The target, an esterase from a Flavobacteriales bacterium (possibly one domain of it): MRVKLKIPNFFHFETLMKVRVTDLNYGQHMGNDVFLSFAHESRVRYFKTIQMTERNFFGCPLIMVDSIVKYKSQAFLGDEIRIKISVVNCTSHGFQLFYLLKNNQTQIDVAYIQTSMVFYNYDNEKIMPFPKKFKDYLKIKN

The starting binder, an antibody Fv: VH: QVQLQQPGAELVQPGTSVRLSCKASGYTFTSFDIHWVKQRPGQGLEWIGEINPENDETNYNEKFKTKATLTVDKSSSTAYMQLSSLTSEDSAVYYCTRGGEEIVAFAYWGQGTLVTVSA VL: DIQMTQSPASLSASVGETVTITCRASGNRDNKVAWYQQKQGKSPQLLVYNSDKLLDGVPSRFSGSESGTQYSLKINSLQPEDFGSYYCQHVFPFSTTFGSGTKLELK

A model of the two together, with the target as the first chain:
Amino acid sequence: MRVKLKIPNFFHFETLMKVRVTDLNYGQHMGNDVFLSFAHESRVRYFKTIQMTERNFFGCPLIMVDSIVKYKSQAFLGDEIRIKISVVNCTSHGFQLFYLLKNNQTQIDVAYIQTSMVFYNYDNEKIMPFPKKFKDYLKIKN
Amino acid sequence: QVQLQQPGAELVQPGTSVRLSCKASGYTFTSFDIHWVKQRPGQGLEWIGEINPENDETNYNEKFKTKATLTVDKSSSTAYMQLSSLTSEDSAVYYCTRGGEEIVAFAYWGQGTLVTVSA
Amino acid sequence: DIQMTQSPASLSASVGETVTITCRASGNRDNKVAWYQQKQGKSPQLLVYNSDKLLDGVPSRFSGSESGTQYSLKINSLQPEDFGSYYCQHVFPFSTTFGSGTKLELK
């Protein structure tokens, strides 16, 4: 039984990425593992626009603890993929990112991705509370 | 009801320091950051910085990093701003202010303290 | 940091007129803007937050809007109590910047 992903009504960020020859599998389409690489690059770009990194996100490091990829259609060499990111499902110690991957020319959905992010302190190896400054940021954006 | 109480005036000498107070009441003091704002006579508003009373984290406007020091006393629900090496440029009204429940903008303001640096 | 260029610096108007005050942000960094009113000798009072949301208790003749990096405060049917200074503010969790202000005076 598969978890159903709800597409958000609001997206905080979007970016464009092209499918490169190194992203292809033997079947000459984007490899299933590459979708998480696209998600990773896109969230780093998002964080950069608000002067954040995965090592310092509103004062605390982030780690990714799980992911779900729902494949909708194939992507091929030279396809331009629009990746839209939304912050969803906030908890006391983390949040989820939803990624909508869409072929920019055809407007066909390529994949839905959701990653679970947790605030973490590497020095004491503890899960940390959701930062107040990130709550404030979300109040501004939503 | 949320209140931020500030003394009305401070008369100080050049080259000295002054510590301005902002006593909070009507809410859980540690749940909201305290911001400080400067306004010179007849001029606009300048953000100085903020402090999180729960963990003492501060953020400063670069212009004020060496001028202002923000602290809190949780036991008295009071925020403080120390202004150092006072000059005539520091003569102004200084406000403390706080966001709202679901509002990041400054919903609650103290009445301001007029600091006059005697020539 | 984002700079806020506010205009006009001063504005004369009659009761009943509609006035608009503008702020322009120096860049597009997920900007949201607040608007404040300040009466002579008083603390600023929040009118609008998140660019277009009116604080409870503020008269409906006030409204905020945004278009790109330009933000506006509009006062429909100006009332005698609306005279004073107005400030925009770029709101962001770690830093914030005020516009230079607009003095609204009775003609």
């Amino acid at each position: 039984m598969r978890v159903k992903l709800k597409i958000p009504n609001f997206f905080h960020f979007e970016t464009l990425m092209k499918v490169r020859v190194t992203d292809l599998n033997y079947g000459q389409h984007m490899g299933n593992d590459v979708f998480l690489s696209f998600a990773h690059e896109s969230r780093v770009r998002y964080f950069k626009t608000i002067q954040m990194t995965e090592r310092n996100f509103f004062g605390c490091p982030l780690i990714m603890v799980d992911s779900i990829v729902k494949y909708k259609s194939q992507a091929f060499l030279g396809d331009e993929i629009r990746i839209k990111i939304s912050v969803v499902n906030c908890t006391s110690h983390g949040f989820q990112l939803f990624y909508l991957l869409k072929n920019n020319q055809t407007q066909i959905d390529v994949a839905y991705i959701q990653t679970s992010m947790v605030f973490y302190n590497y020095d004491n190896e503890k899960i940390m509370p959701f930062p107040k400054k990130f709550k404030d940021y979300l109040k501004i954006k939503n | 009801q949320v209140q931020l109480q500030q003394p009305g005036a401070e008369l100080v000498q050049p080259g000295t320091s002054v510590r301005l107070s902002c006593k909070a009441s009507g809410y859980t003091f540690t749940s909201f950051d305290i911001h400080w704002v400067k306004q010179r006579p007849g001029q606009g508003l300048e953000w100085i910085g903020e402090i999180n009373p729960e963990n003492d984290e501060t953020n400063y406007n670069e212009k004020f990093k060496t001028k202002a020091t923000l602290t809190v006393d949780k036991s008295s629900s009071t925020a403080y701003m120390q202004l150092s090496s006072l000059t005539s440029e520091d003569s102004a009204v200084y406000y403390c202010t706080r966001g709202g429940e679901e509002i990041v903008a400054f919903a609650y303001w103290g009445q301001g303290t007029l600091v006059t640096v005697s020539a | 940091d984002i700079q806020m260029t506010q205009s006009p610096a001063s504005l004369s108007a009659s009761v009943g007129e509609t006035v608009t005050i503008t702020c322009r942000a120096s860049g597009n960094r997920d900007n949201k803007v607040a608007w404040y009113q300040q009466k002579q000798g008083k603390s600023p009072q929040l009118l609008v937050y998140n660019s277009d949301k009116l604080l409870d208790g503020v008269p409906s003749r006030f409204s905020g809007s945004e278009s790109g990096t330009q933000y506006s405060l509009k006062i429909n049917s100006l009332q005698p109590e609306d005279f004073g200074s107005y400030y925009c503010q770029h709101v962001f969790p770690f830093s914030t910047t005020f516009g230079s202000g607009t003095k609204l005076e009775l003609k």

Binder residues carry H: (heavy) or L: (light) and are numbered sequentially along each chain; target residues have no prefix. All structures and binding effects here were inferred by computation, not observed.

The site centered on a helix presenting K132, K133, D136, Y137, K139 and I140, followed by K141 and N142 in a loop. Beside it lay T49, I50, Q51, M52 and F58. Initially, H:D33 and H:E50 formed salt bridges to lysines of the helix, while the light chain supplied most of the packing. Each step changed the template, meaning the best design so far.

## Step 1: CDR-L1 and CDR-L3

For L:D30→E + L:K32→P + L:P93→F, predicted binding was far lower, and the template stood. L:D30 had hydrogen-bonded to Y137, L:K32 had rested against I140, and L:P93 had lain along K133, D136, Y137 and I140. The variant could not be placed reliably. Phenylalanine may have crowded the helix, but no single change could be blamed.

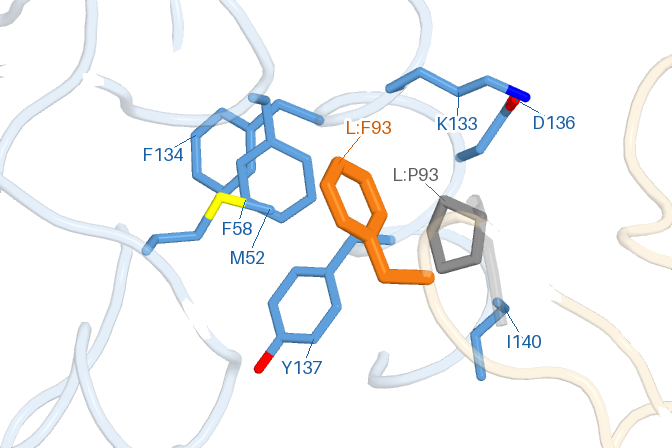
L:P93→F overlaid on the template's pose near K133, D136, Y137 and I140, with the old side chain gray, the new one orange and the target blue. These views use one predicted model apiece and draw its polar contacts as dashes; a bond that most other predictions lack is treated as absent in the text.

## Step 2: CDR-H1

The H:S31→T mutant was predicted to bind much as the template did, and was not kept. Both residues only grazed K132, leaving the added methyl group little to do.

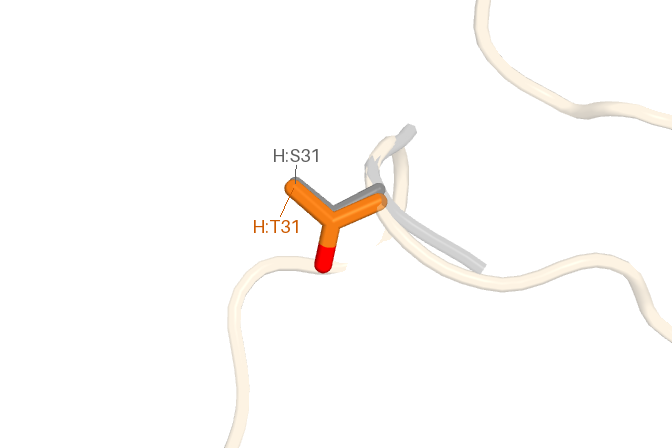
H:S31→T, with no target residue near enough to draw.

## Step 3: CDR-L3

The computed effect of L:T96→Y on binding was favorable, and the variant became the template. Threonine had made no lasting contact, whereas tyrosine hydrogen-bonded to K133, presumably thanks to its longer reach. L:R29 also gained packing against T49, and L:F92 against I50.

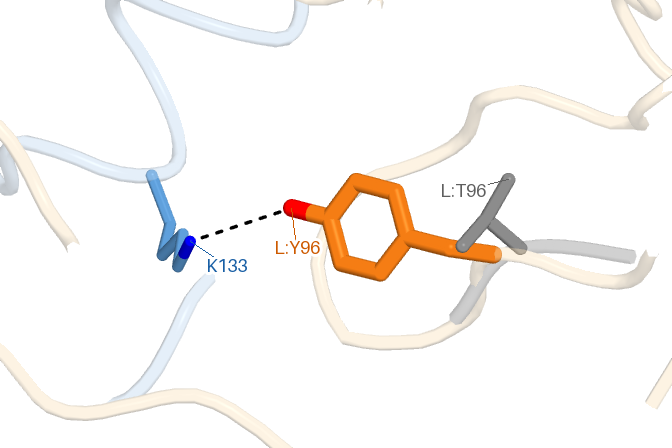
L:T96→Y beside K133.

## Step 4: CDR-H1 and CDR-L3

What H:H35→R + L:V91→P + L:F92→L did, basically, was boost predicted binding, so all three entered the template. L:P91 packed against I140, which valine had only brushed, and L:L92 retained the contacts with I50 and Y137. H:R35 put a positive charge near K133, ordinarily a liability.

Elsewhere, H:E102 gained a salt bridge to K139, and L:D30 and L:K32 gained backbone hydrogen bonds with N142 and I140, respectively. H:D33 no longer sat near the like-charged D136, although L:R29 lost Q51. The benefit may have come from this wider resettling and could not be assigned to one change.

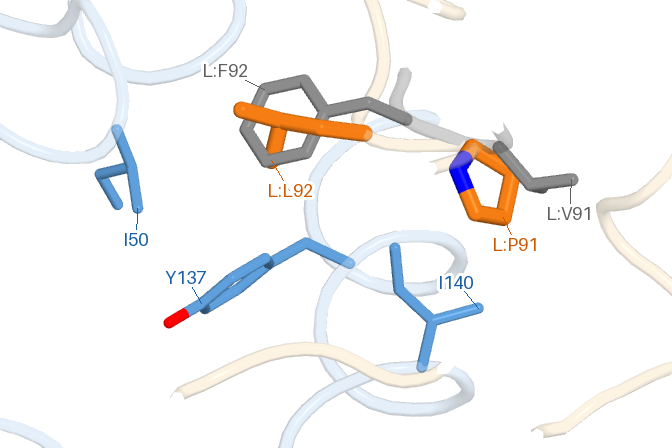
L:V91→P + L:F92→L with I50, Y137 and I140.

## Step 5: CDR-L1

For L:D30→E, modelled binding was steady, and the template stayed. Aspartate had by now been touching H12 and hydrogen-bonding with N142, while glutamate scarcely reached N142. The contacts did not explain why this loss cost so little.

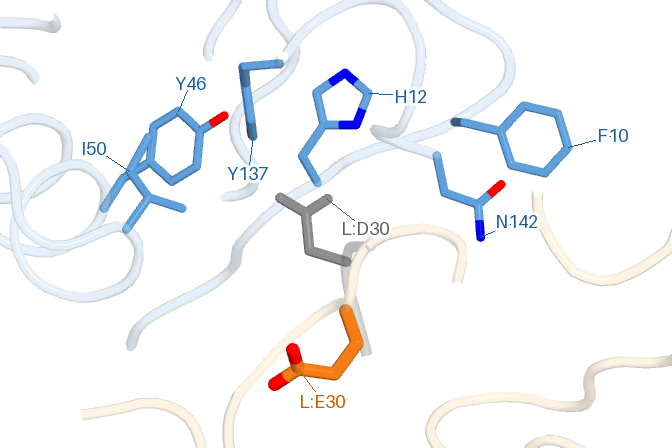
L:D30→E near H12, Y137 and N142.

## Step 6: CDR-L3

The L:S95→A mutant was expected to bind about as well as the template, and was set aside. Either residue merely skimmed Q51, suggesting that the hydroxyl contributed little.

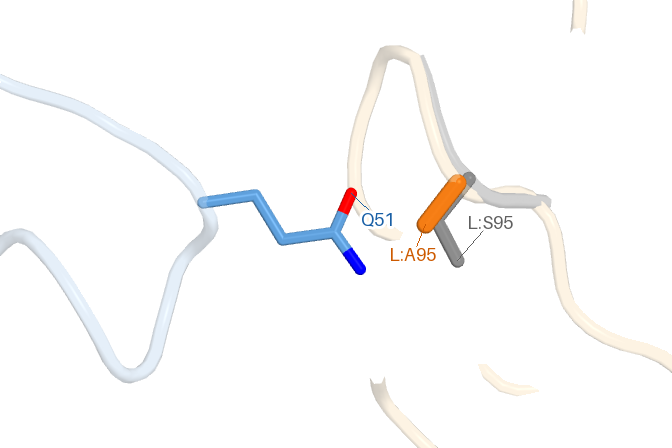
L:S95→A beside Q51.

## Step 7: CDR-L1

The predicted effect of L:K32→L was strongly detrimental, so lysine remained. It had packed against I140 and N142 and hydrogen-bonded with both. Leucine gave no dependable complex; its branched, nonpolar side chain probably suited this partly polar spot poorly.

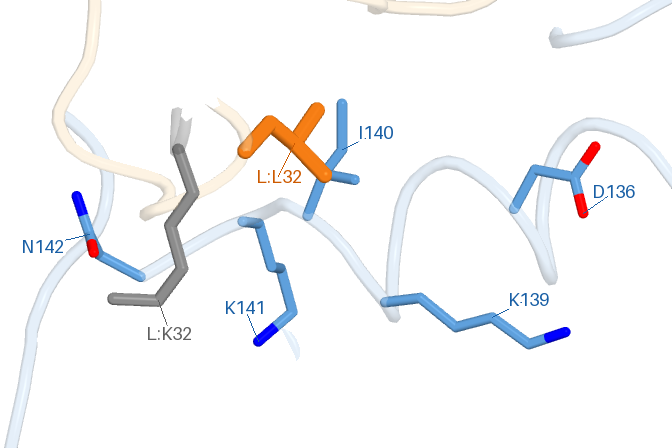
L:K32→L overlaid on the template's pose near K139, I140 and N142.

## Step 8: CDR-L3

What L:P91→M did was reduce computed binding, and proline stayed. Methionine still packed against I140, but L:K32 lost its hydrogen bonds with I140 and N142, L:D30 traded one to N142 for one to K141, and H:D33 again approached D136. Proline thus seemed to help position the surrounding loops.

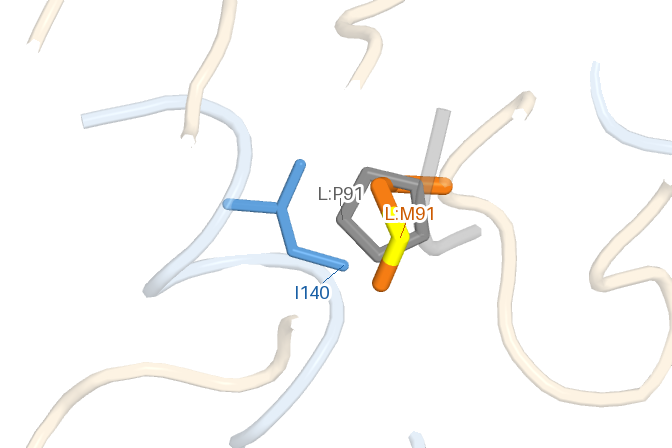
L:P91→M beside I140.

## Step 9: CDR-H3

For H:V104→K, predicted binding was much lower, and the change was dropped. Valine had nestled against D136, K139 and I140. No trustworthy placement emerged for lysine, whose length and charge may have been unwelcome beside K139 and I140, despite the nearby aspartate.

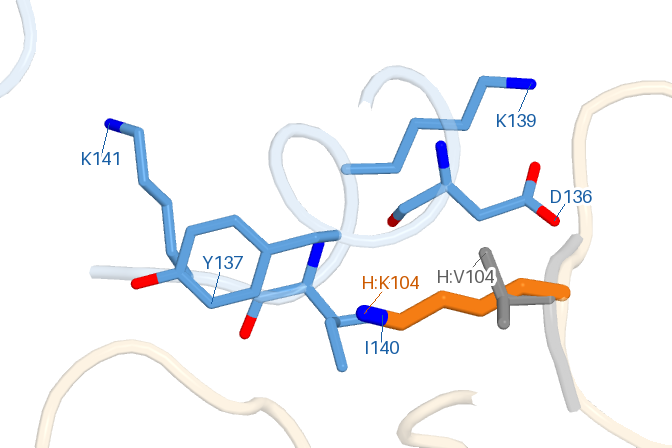
H:V104→K overlaid on the template's pose near D136, K139 and I140.

## Step 10: CDR-H2, CDR-L1 and CDR-L3

The H:N52→D + L:D30→L + L:P93→Y mutant was predicted to bind far less avidly than the template, and was discarded. H:N52 had hardly met K132, but L:D30 had held N142, and L:P93 had fitted against F58, K133 and Y137. The new arrangement was uncertain. As in step 1, an aromatic ring replacing that proline was a plausible but unisolated cause.

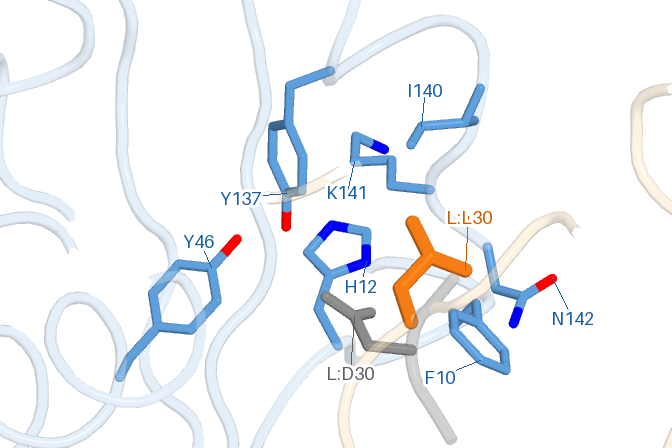
L:D30→L overlaid on the template's pose near H12, Y137 and N142.

## Step 11: CDR-L3

The modelled effect of L:F94→W was severely detrimental, so phenylalanine stayed. Its ring had sat against M52, F58 and K133. Tryptophan yielded no convincing complex, perhaps because this patch had no room for a larger ring system.

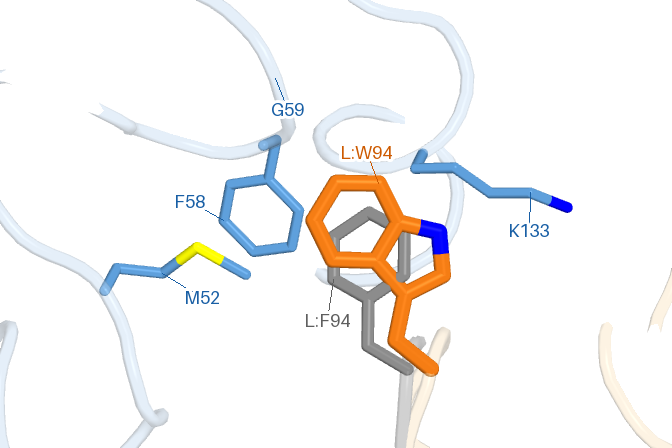
L:F94→W overlaid on the template's pose near M52, F58, G59 and K133.

## Step 12: CDR-L1 and CDR-L3

What L:R29→S + L:D30→E + L:L92→N did, basically, was weaken predicted binding, and none was kept. Neither L:R29 nor L:S29 made a stable contact, glutamate again gave up the bonds to N142, and L:K32 lost its own bond there. L:N92 lost leucine's packing against I50 and Y137. Since L:D30→E alone had been neutral, putting a polar residue on that hydrophobic surface was the likeliest cause.

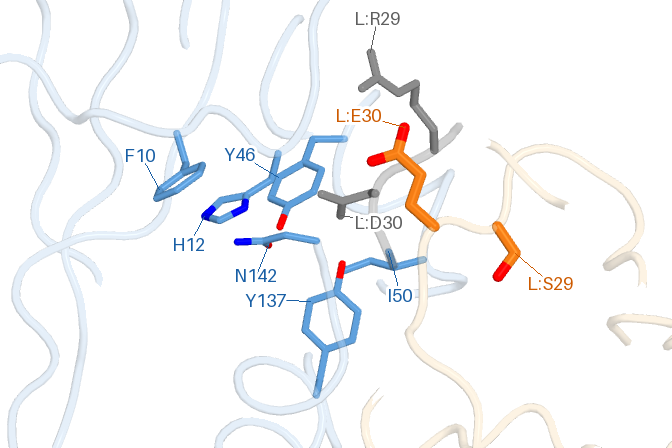
L:R29→S + L:D30→E near H12, I50, Y137 and N142.

## Step 13: CDR-L1

For L:R29→I + L:N31→I, predicted binding was higher, and both joined the template. L:I29 packed against T49 and I50, where arginine had lacked a steady hold. L:I31 turned asparagine's glancing contacts into packing against I140 and K141. Together, the added nonpolar contacts apparently outweighed the loss of the hydrogen bond from L:K32 to N142.

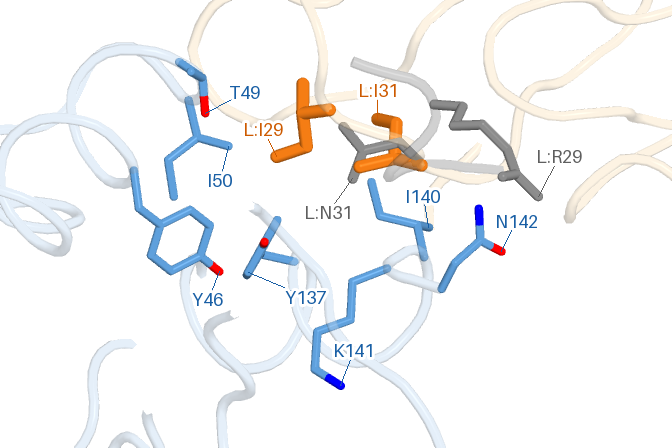
L:R29→I + L:N31→I with T49, I50, I140 and K141.

## Step 14: CDR-H1, CDR-H2 and CDR-L1

The H:D33→G + H:N59→G + L:N28→T mutant was expected to bind much less avidly than the template, and was rejected. H:D33 had formed salt bridges with K132 and K133, while both asparagines had been marginal. No reliable complex resulted. Losing the acid probably mattered most, though two glycines could also have loosened the loops.

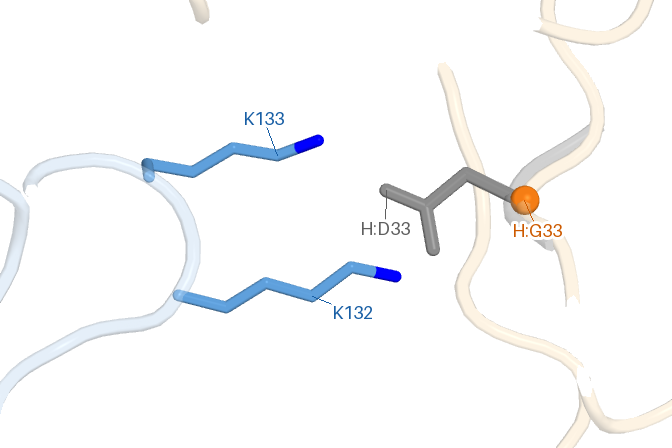
H:D33→G overlaid on the template's pose beside K132 and K133.

## Step 15: CDR-L1 and CDR-L3

The computed effect of L:I29→T + L:D30→E + L:P93→R was sharply detrimental, and the template stood. L:I29 had covered T49 and I50, L:D30 had bonded with N142, and L:P93 had pressed against F58 and K133. The variant's placement was unresolved. Arginine may have crowded and repelled K133, with threonine weakening the packing further.

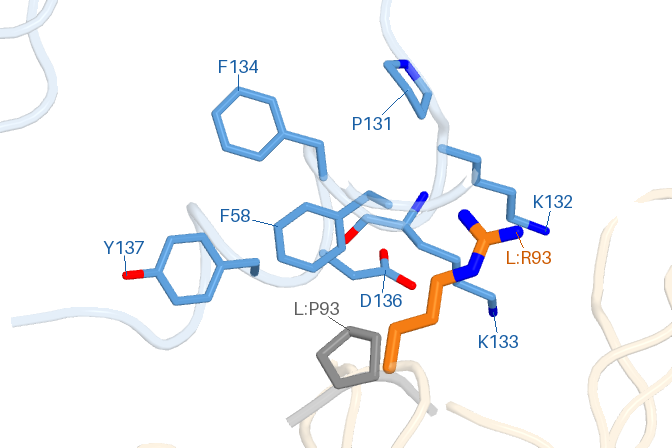
L:P93→R overlaid on the template's pose near F58, K133 and Y137.

## The resulting design

The best design overall came from step 13: VH: QVQLQQPGAELVQPGTSVRLSCKASGYTFTSFDIRWVKQRPGQGLEWIGEINPENDETNYNEKFKTKATLTVDKSSSTAYMQLSSLTSEDSAVYYCTRGGEEIVAFAYWGQGTLVTVSA VL: DIQMTQSPASLSASVGETVTITCRASGNIDIKVAWYQQKQGKSPQLLVYNSDKLLDGVPSRFSGSESGTQYSLKINSLQPEDFGSYYCQHPLPFSYTFGSGTKLELK

It carried H:H35→R + L:R29→I + L:N31→I + L:V91→P + L:F92→L + L:T96→Y. It was predicted to bind far better than the start, with a confidently modelled interface, although the hydrogen bond from L:Y96 was no longer among its contacts.

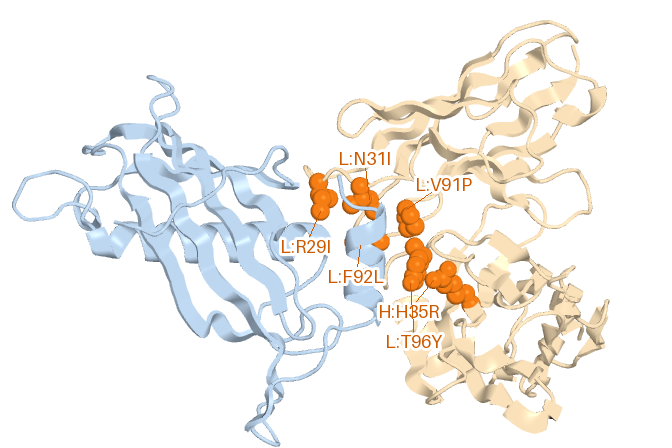
The final complex, with the target pale blue, the binder pale orange and the changed side chains as orange spheres.

The predictions favored acids facing the target's lysines: H:D33 at K132 and K133, H:E50 at K133, and H:E102 at K139. They also favored moderately sized nonpolar side chains, with H:V104, L:I31 and L:P91 around I140, and L:I29 and L:L92 on I50. L:P93 and the aromatic L:F94 covered F58, while the polar L:D30 and L:K32 held N142 and I140 through backbone hydrogen bonds.

The predictions disfavored lysine at H:104, leucine at L:32, methionine at L:91 and tryptophan at L:94. Replacing L:P93 with a bulky residue, removing H:D33 or making L:92 polar also looked costly, though each was tried only alongside other changes.